The target is an actinomycete protein of the methyltransferase family, possibly a single domain of it. The binder is a 121-residue nanobody, numbered sequentially along its chain. All structures and outcomes here are computed, with effects on binding predicted from models of the interface and never measured.

Target sequence: MSTPQTVQHYTARADEYAHHLGSLEATHPADRELIGRWASGVGGRIIDLGCGPGHWAAFLHQQGASVRGIDPVERFIDIAQRAHPEVEYDVGSVMELADGAANGIMAWYSLIHLEPTEMEPALRRCRSALVPGGSLLIGFFDGPAVEAFDHAVTTAHFWPVHELSALLETVGFSILETVQRHDEGSRPHAAIIAALP

Starting nanobody: QVQLQESGGGLVQAGGSLRLSCAASGRIPDNYFVGWFRQAPGTEREFVAAILRSNGNTYYADSVKGRFTISIDKAKNTVYLQMNSLKPEDTAVYYCAALDGSFAYPLADYWGQGTQVTVSS

The target's site includes the helical residues Tyr10, Tyr17, Leu21, Glu25 and Ala26, a Gly50–Pro53 loop, and the aromatics His55, Trp56, Trp108, Tyr109 and Phe141. Loops around His151 and Arg187 complete it. The starting nanobody is the first template, and each mutant is compared with the template of the moment.

## Mutant 1: positions 101 and 105

Gly101Ala + Tyr105Trp scores far below the template. In the binder's CDR3, Gly101 skims the target's Ser23, Ala26 and Thr27, while Tyr105 lies among the target's Tyr10, Tyr17, Phe76 and Val153. The mutant cannot be placed reliably. Both edits add bulk and either could disturb the fit, so both are discarded.

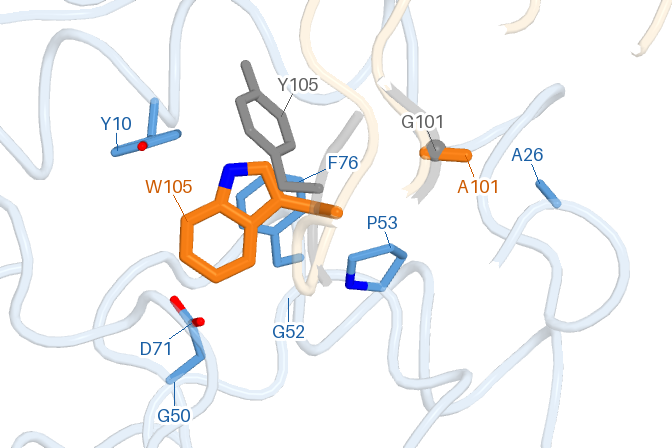
Gly101Ala + Tyr105Trp near the target's Tyr10, Ala26 and Phe76, with old side chains gray, new ones orange and target residues blue. Throughout, dashed lines are the polar contacts of just the one model drawn; the text counts only contacts that most of the models share.

## Mutant 2: position 33

Phe33Trp is predicted to improve binding. In CDR1, phenylalanine rests against the target's Leu21 and Ala26. Tryptophan keeps those contacts and adds a hydrogen bond to the Leu21 backbone, which its indole NH allows and a phenyl ring does not. The binder's Asn55 also gains a hydrogen bond to the target's Glu25. This mutant becomes the template.

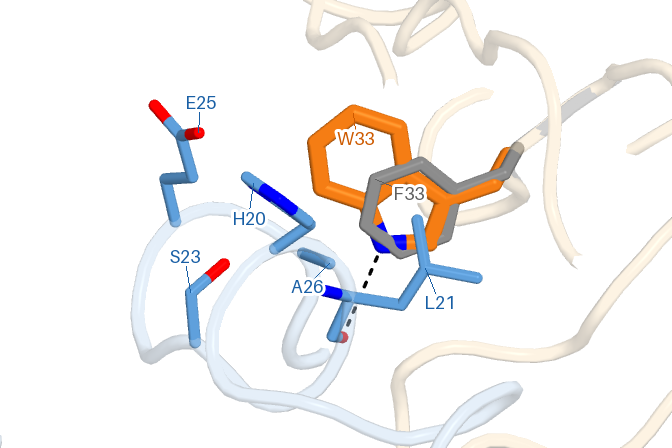
Phe33Trp beside the target's Leu21, Glu25 and Ala26.

## Mutant 3: position 110

Tyr110Glu leaves predicted binding about the same. This CDR3 tyrosine hydrogen-bonds to the backbone of the target's Gly185, whereas glutamate finds no lasting partner. The binder's Val2 forms a backbone hydrogen bond with Gly185 instead, which may compensate. The template keeps tyrosine.

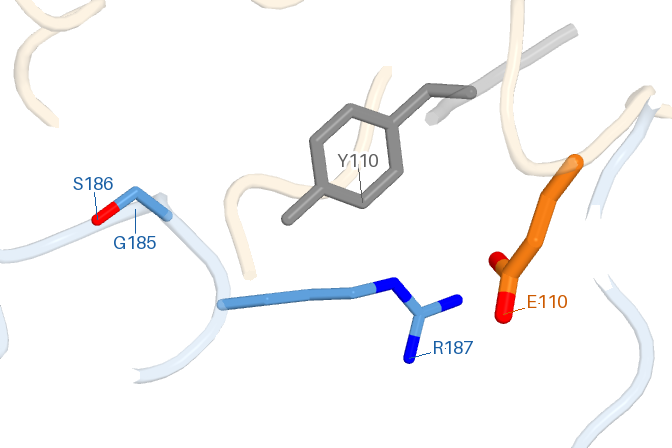
Tyr110Glu next to the target's Gly185, Ser186 and Arg187.

## Mutant 4: positions 101 and 109

With Gly101Lys + Asp109Tyr, the nanobody is much less likely to bind, by the model. One edit puts a long, charged chain where glycine grazes the target's Ala26 and Thr27. The other removes the CDR3 carboxylate that forms a salt bridge with the target's Arg187. No dependable pose emerges, the two effects cannot be separated, and neither edit is kept.

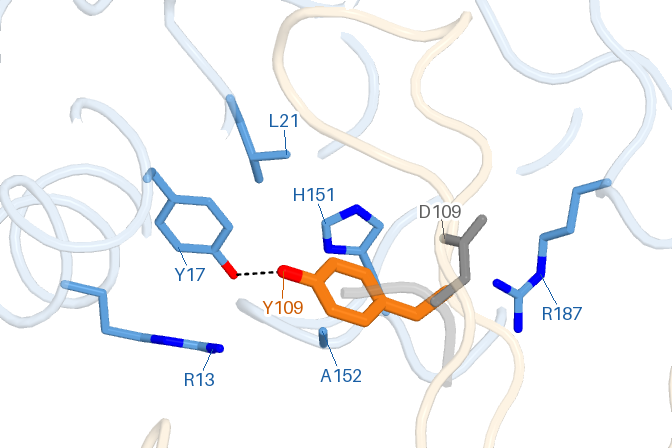
Asp109Tyr with the target's His151, Ala152 and Arg187.

## Mutant 5: positions 103 and 104

Phe103Tyr + Ala104Ser is expected to be a stronger binder. At CDR3 position 103, tyrosine keeps phenylalanine's contacts with the target's Tyr109 and Phe141, reaches its His151, and makes a backbone hydrogen bond to its His55. Alanine at 104 only brushes its surroundings, but serine hydrogen-bonds to the backbone of the target's Trp108. The binder's Ser102 also gains a hydrogen bond to the target's Asp31. This comparison cannot divide the credit, and both edits enter the template.

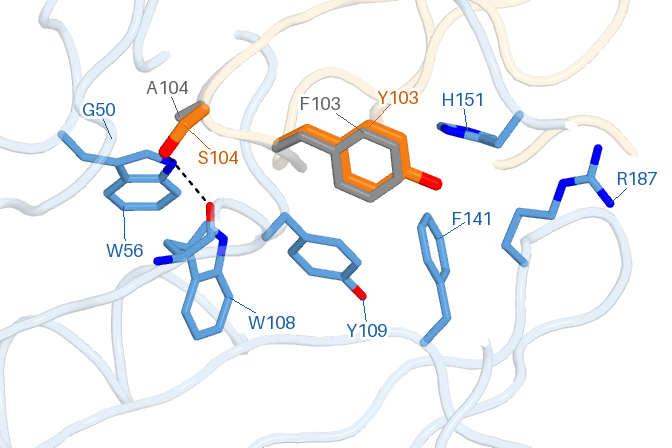
Phe103Tyr + Ala104Ser among the target's Trp108, Tyr109, Phe141 and His151.

## Mutant 6: position 31

The modelled interaction gets much weaker with Asn31Asp. Both versions of this CDR1 residue touch the target's His28. Elsewhere, the binder's Asp109 loses a hydrogen bond to the target's His151, but the contacts do not explain so large a drop. A new negative charge may be unwelcome at a site containing the target's Glu25 and Asp31. Asparagine stays.

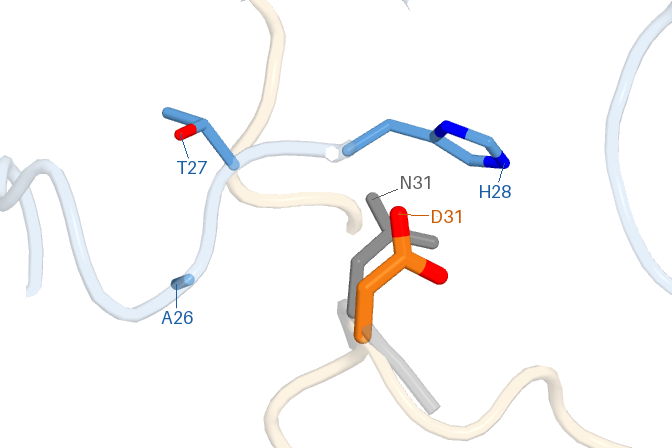
Asn31Asp beside the target's Ala26, Thr27 and His28.

## Mutant 7: position 101

Gly101Leu is predicted to impair binding severely. Glycine passes close to the target's Ser23, Ala26, Thr27 and His55, and with leucine the model finds no trustworthy arrangement. Since this is a lone edit, the loop probably depends on glycine's small size or its backbone freedom. The template is unchanged.

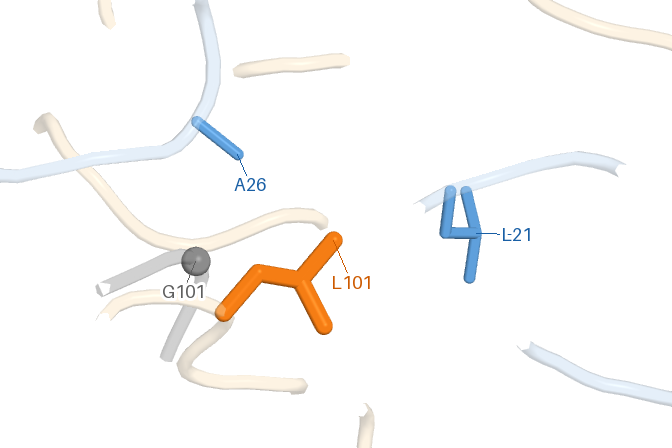
Gly101Leu near the target's Leu21 and Ala26.

## Mutant 8: position 105

Tyr105Phe scores below the template. Tyrosine contacts the target's Tyr10, Gly52 and Phe76 and hydrogen-bonds to its Asp71. Phenylalanine stays against Tyr10 and Phe76 and picks up the target's Tyr17 and Ala18, but loses Gly52 and Asp71. The hydroxyl seems to anchor the ring in a way that extra nonpolar contact cannot replace, and tyrosine is retained.

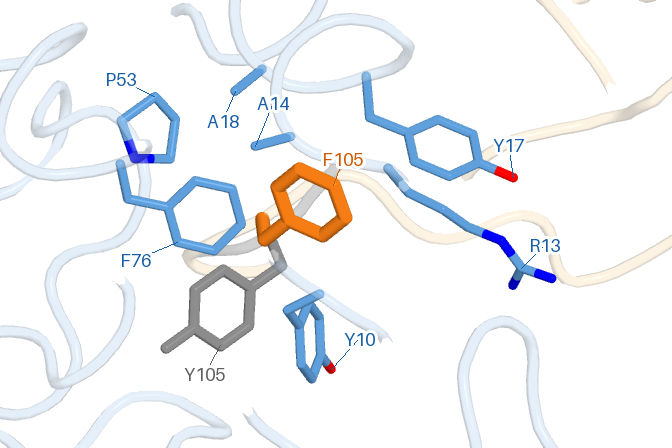
Tyr105Phe among the target's Tyr10, Tyr17, Ala18 and Phe76.

## Mutant 9: positions 33 and 104

Trp33Phe + Ser104Ala is expected to be a far weaker binder. These reversions remove hydrogen bonds to the target backbone at Leu21 and Trp108, respectively. The binder's Ser102 also loses its bond to the target's Asp31. Tyr103 remains in the binder and is evidently not enough to sustain the predicted gains. Neither reversion is adopted.

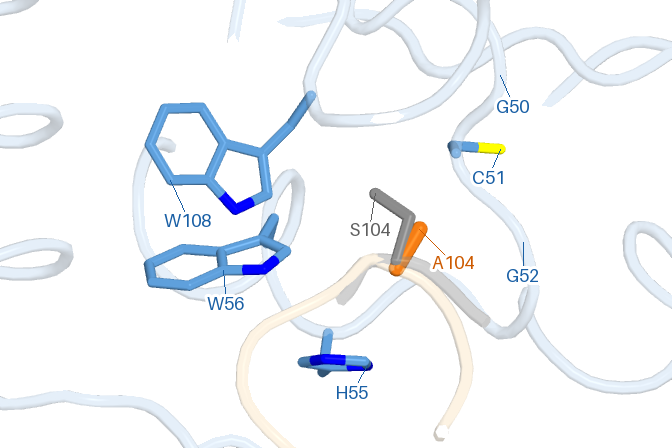
Ser104Ala beside the target's Gly50, Trp56 and Trp108.

## Mutant 10: position 33

Trp33Phe alone makes binding less likely, by the model. Phenylalanine still meets the target's Leu21 and Ala26 but lacks the hydrogen bond to the Leu21 backbone. The drop is smaller than in mutant 9, which implies that the binder's Ser104 makes a contribution of its own. Trp33 stays.

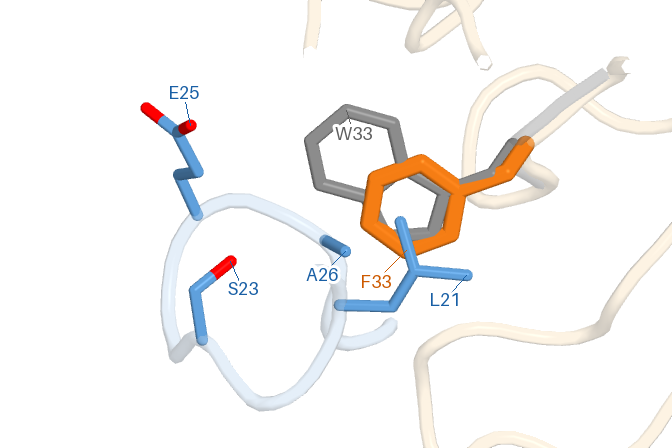
Trp33Phe against the target's Leu21 and Ala26.

## Mutant 11: position 107

Leu107Val scores level with the template. This CDR3 leucine touches the target's Tyr10, Tyr17, Ala152 and Val153. The shorter valine keeps Val153 and trades the others for the target's His151, suggesting that the exact packing matters little here. The edit is not carried forward.

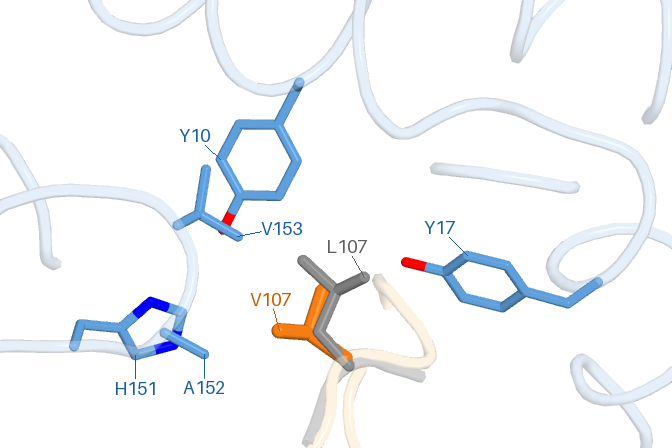
Leu107Val near the target's Tyr10, Tyr17, His151 and Val153.

## Mutant 12: position 107

Leu107Tyr makes no appreciable difference to predicted binding. The ring keeps leucine's contacts with the target's Tyr10 and Val153 and adds His151, while giving up Tyr17 and Ala152. With smaller and larger side chains both tolerated, the position appears permissive. Leucine remains.

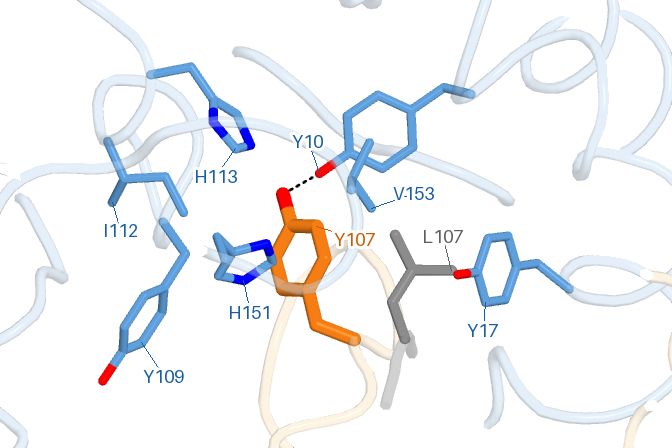
Leu107Tyr near the target's Tyr10, His151 and Val153.

## Mutant 13: positions 99 and 104

Leu99Lys + Ser104Gln scores far below the template. At CDR3 position 99, lysine keeps leucine's contact with the target's Leu21 but loses its Tyr17. Glutamine at 104 retains the bond to the target's Trp108 backbone and adds others to its Asp48 and Gly50 backbone. Meanwhile, the binder's Tyr103 loses its backbone bond to the target's His55. A charge near nonpolar surface or crowding at 104 could outweigh the new bonds. Both edits are dropped.

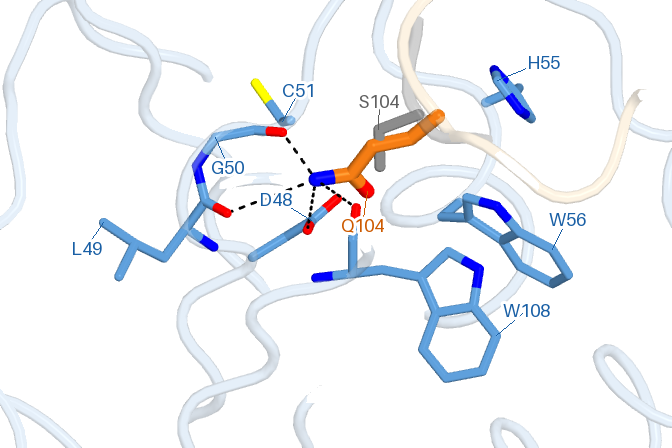
Ser104Gln among the target's Asp48, Gly50, Trp56 and Trp108.

## Mutant 14: position 104

Ser104Val greatly weakens the modelled interaction. Valine presses against the target's Cys51 and Trp56 but cannot supply serine's hydrogen bond to the Trp108 backbone. Farther off, the binder's Asn31 loses contact with the target's His28. Taken with the alanine and glutamine mutants, this suggests that the spot suits a side chain both small and polar. Serine is kept.

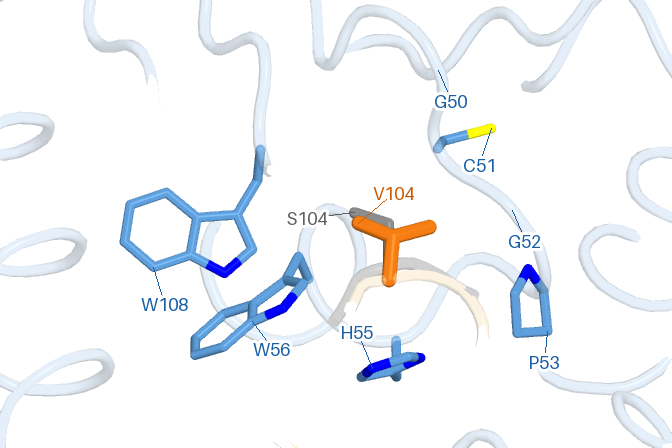
Ser104Val beside the target's Cys51, Trp56 and Trp108.

## Mutant 15: position 102

By the model, Ser102Leu is far less likely to bind. This CDR3 serine hydrogen-bonds to the target's Asp31 and His28 backbone, while its own backbone bonds to the target's Trp56 and Trp108. The leucine mutant has no reliable pose. A bulky side chain without a hydroxyl probably cannot fit this polar network, and the template keeps serine.

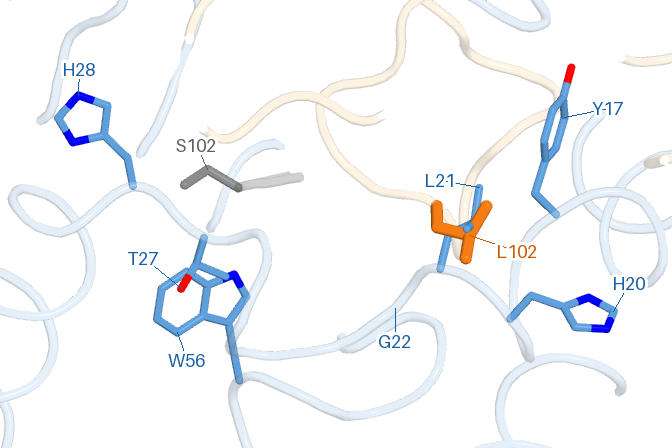
Ser102Leu laid onto the earlier design's pose, near the target's Thr27, His28 and Trp56.

## Mutant 16: position 101

Gly101Arg is predicted to impair binding sharply. Where glycine makes only glancing contact, arginine lies against the target's Leu21 and Ala26 and hydrogen-bonds to the Leu21 backbone. However, the binder's Pro106 loses the target's Leu21, and the binder's Tyr59 loses its bond to the target's Glu25. A side chain can be placed here, but apparently at the expense of the surrounding fit. Glycine stays.

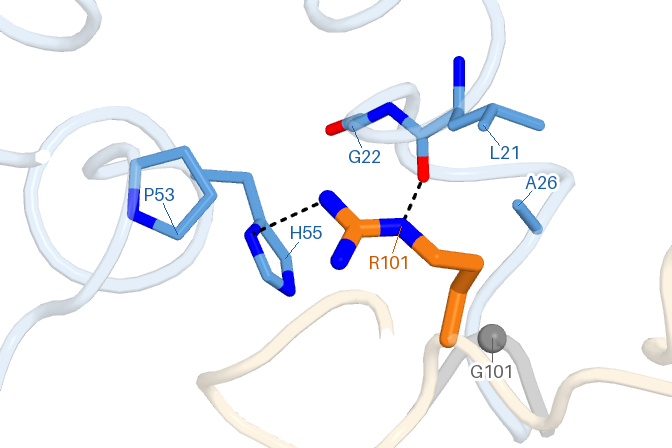
Gly101Arg against the target's Leu21, Ala26 and His55.

## Mutant 17: position 108

The modelled interaction gets stronger with Ala108Pro. Both versions of this CDR3 residue have little contact with the target: alanine is near its His151 and Ala152, proline near its Tyr17 and Ala152. The binder's Phe47 and Tyr59 now reach Tyr17, and Tyr59 switches its hydrogen bond from the target's Glu25 to His20. Direct contacts do not explain the gain, so proline may act by stiffening the loop in a favorable shape. This mutant becomes the template.

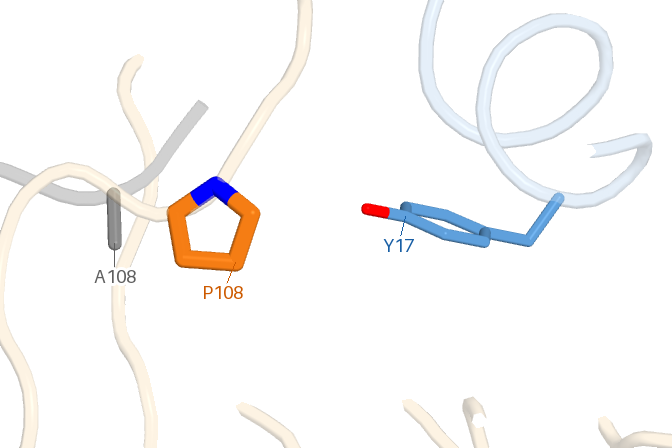
Ala108Pro near the target's Tyr17.

## Mutant 18: position 33

Trp33Arg is expected to be a much weaker binder. Arginine keeps tryptophan's contact and backbone hydrogen bond with the target's Leu21 and adds a bond to its Ser23, but loses Ala26. The binder's Ala50 also loses Leu21, and its Phe47 and Tyr59 leave the target's Tyr17. Since phenylalanine also scores below tryptophan, the position seems to need a nonpolar ring and a hydrogen-bond donor together. The edit is set aside.

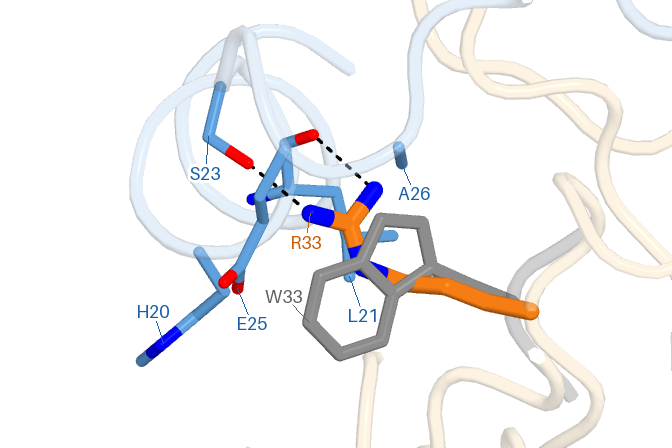
Trp33Arg beside the target's Leu21, Ser23 and Ala26.

## What the predictions favor

The best design overall is mutant 17, which carries Phe33Trp + Phe103Tyr + Ala104Ser + Ala108Pro. It scores far above the starting nanobody, and its interface is modelled with confidence.

Final nanobody: QVQLQESGGGLVQAGGSLRLSCAASGRIPDNYWVGWFRQAPGTEREFVAAILRSNGNTYYADSVKGRFTISIDKAKNTVYLQMNSLKPEDTAVYYCAALDGSYSYPLPDYWGQGTQVTVSS

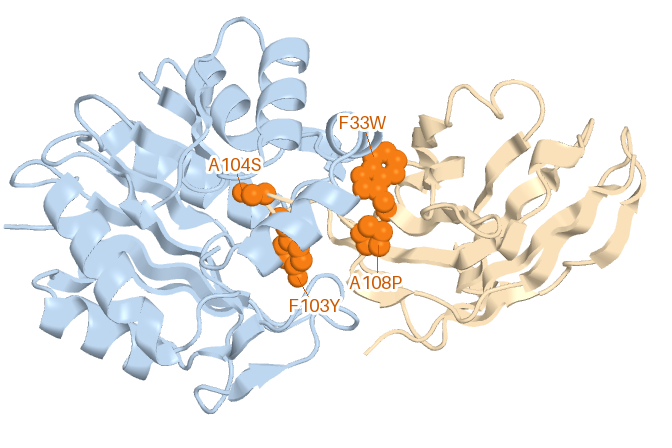
The whole final complex, with the target pale blue, the binder pale orange and side chains that differ from the start as orange spheres.

The predictions favor a CDR3 that fits closely through small residues and well-placed hydroxyls. In the binder, that means glycine at 101, serine at 102 for the target's His28 and Asp31, serine at 104 for its Trp108 backbone, and tyrosine at 105 for its Asp71, Tyr10 and Phe76. An aromatic ring at 103 lies against the target's Tyr109 and Phe141, though tyrosine's advantage there is not isolated. Proline is preferred to alanine at 108, probably for loop shape. In CDR1, tryptophan at 33 both covers the target's Leu21 and Ala26 and bonds to the Leu21 backbone.

Binder positions 107 and 110 tolerate the replacements tried. The salt bridge from the binder's Asp109 to the target's Arg187 persists in the final design, but its value is not tested alone. The predictions argue against any side chain at binder position 101, bulk at 102 or 104, loss of the hydroxyl at 105, a negative charge at 31 and arginine at 33. New hydrogen bonds appear to help only when the surrounding fit is preserved.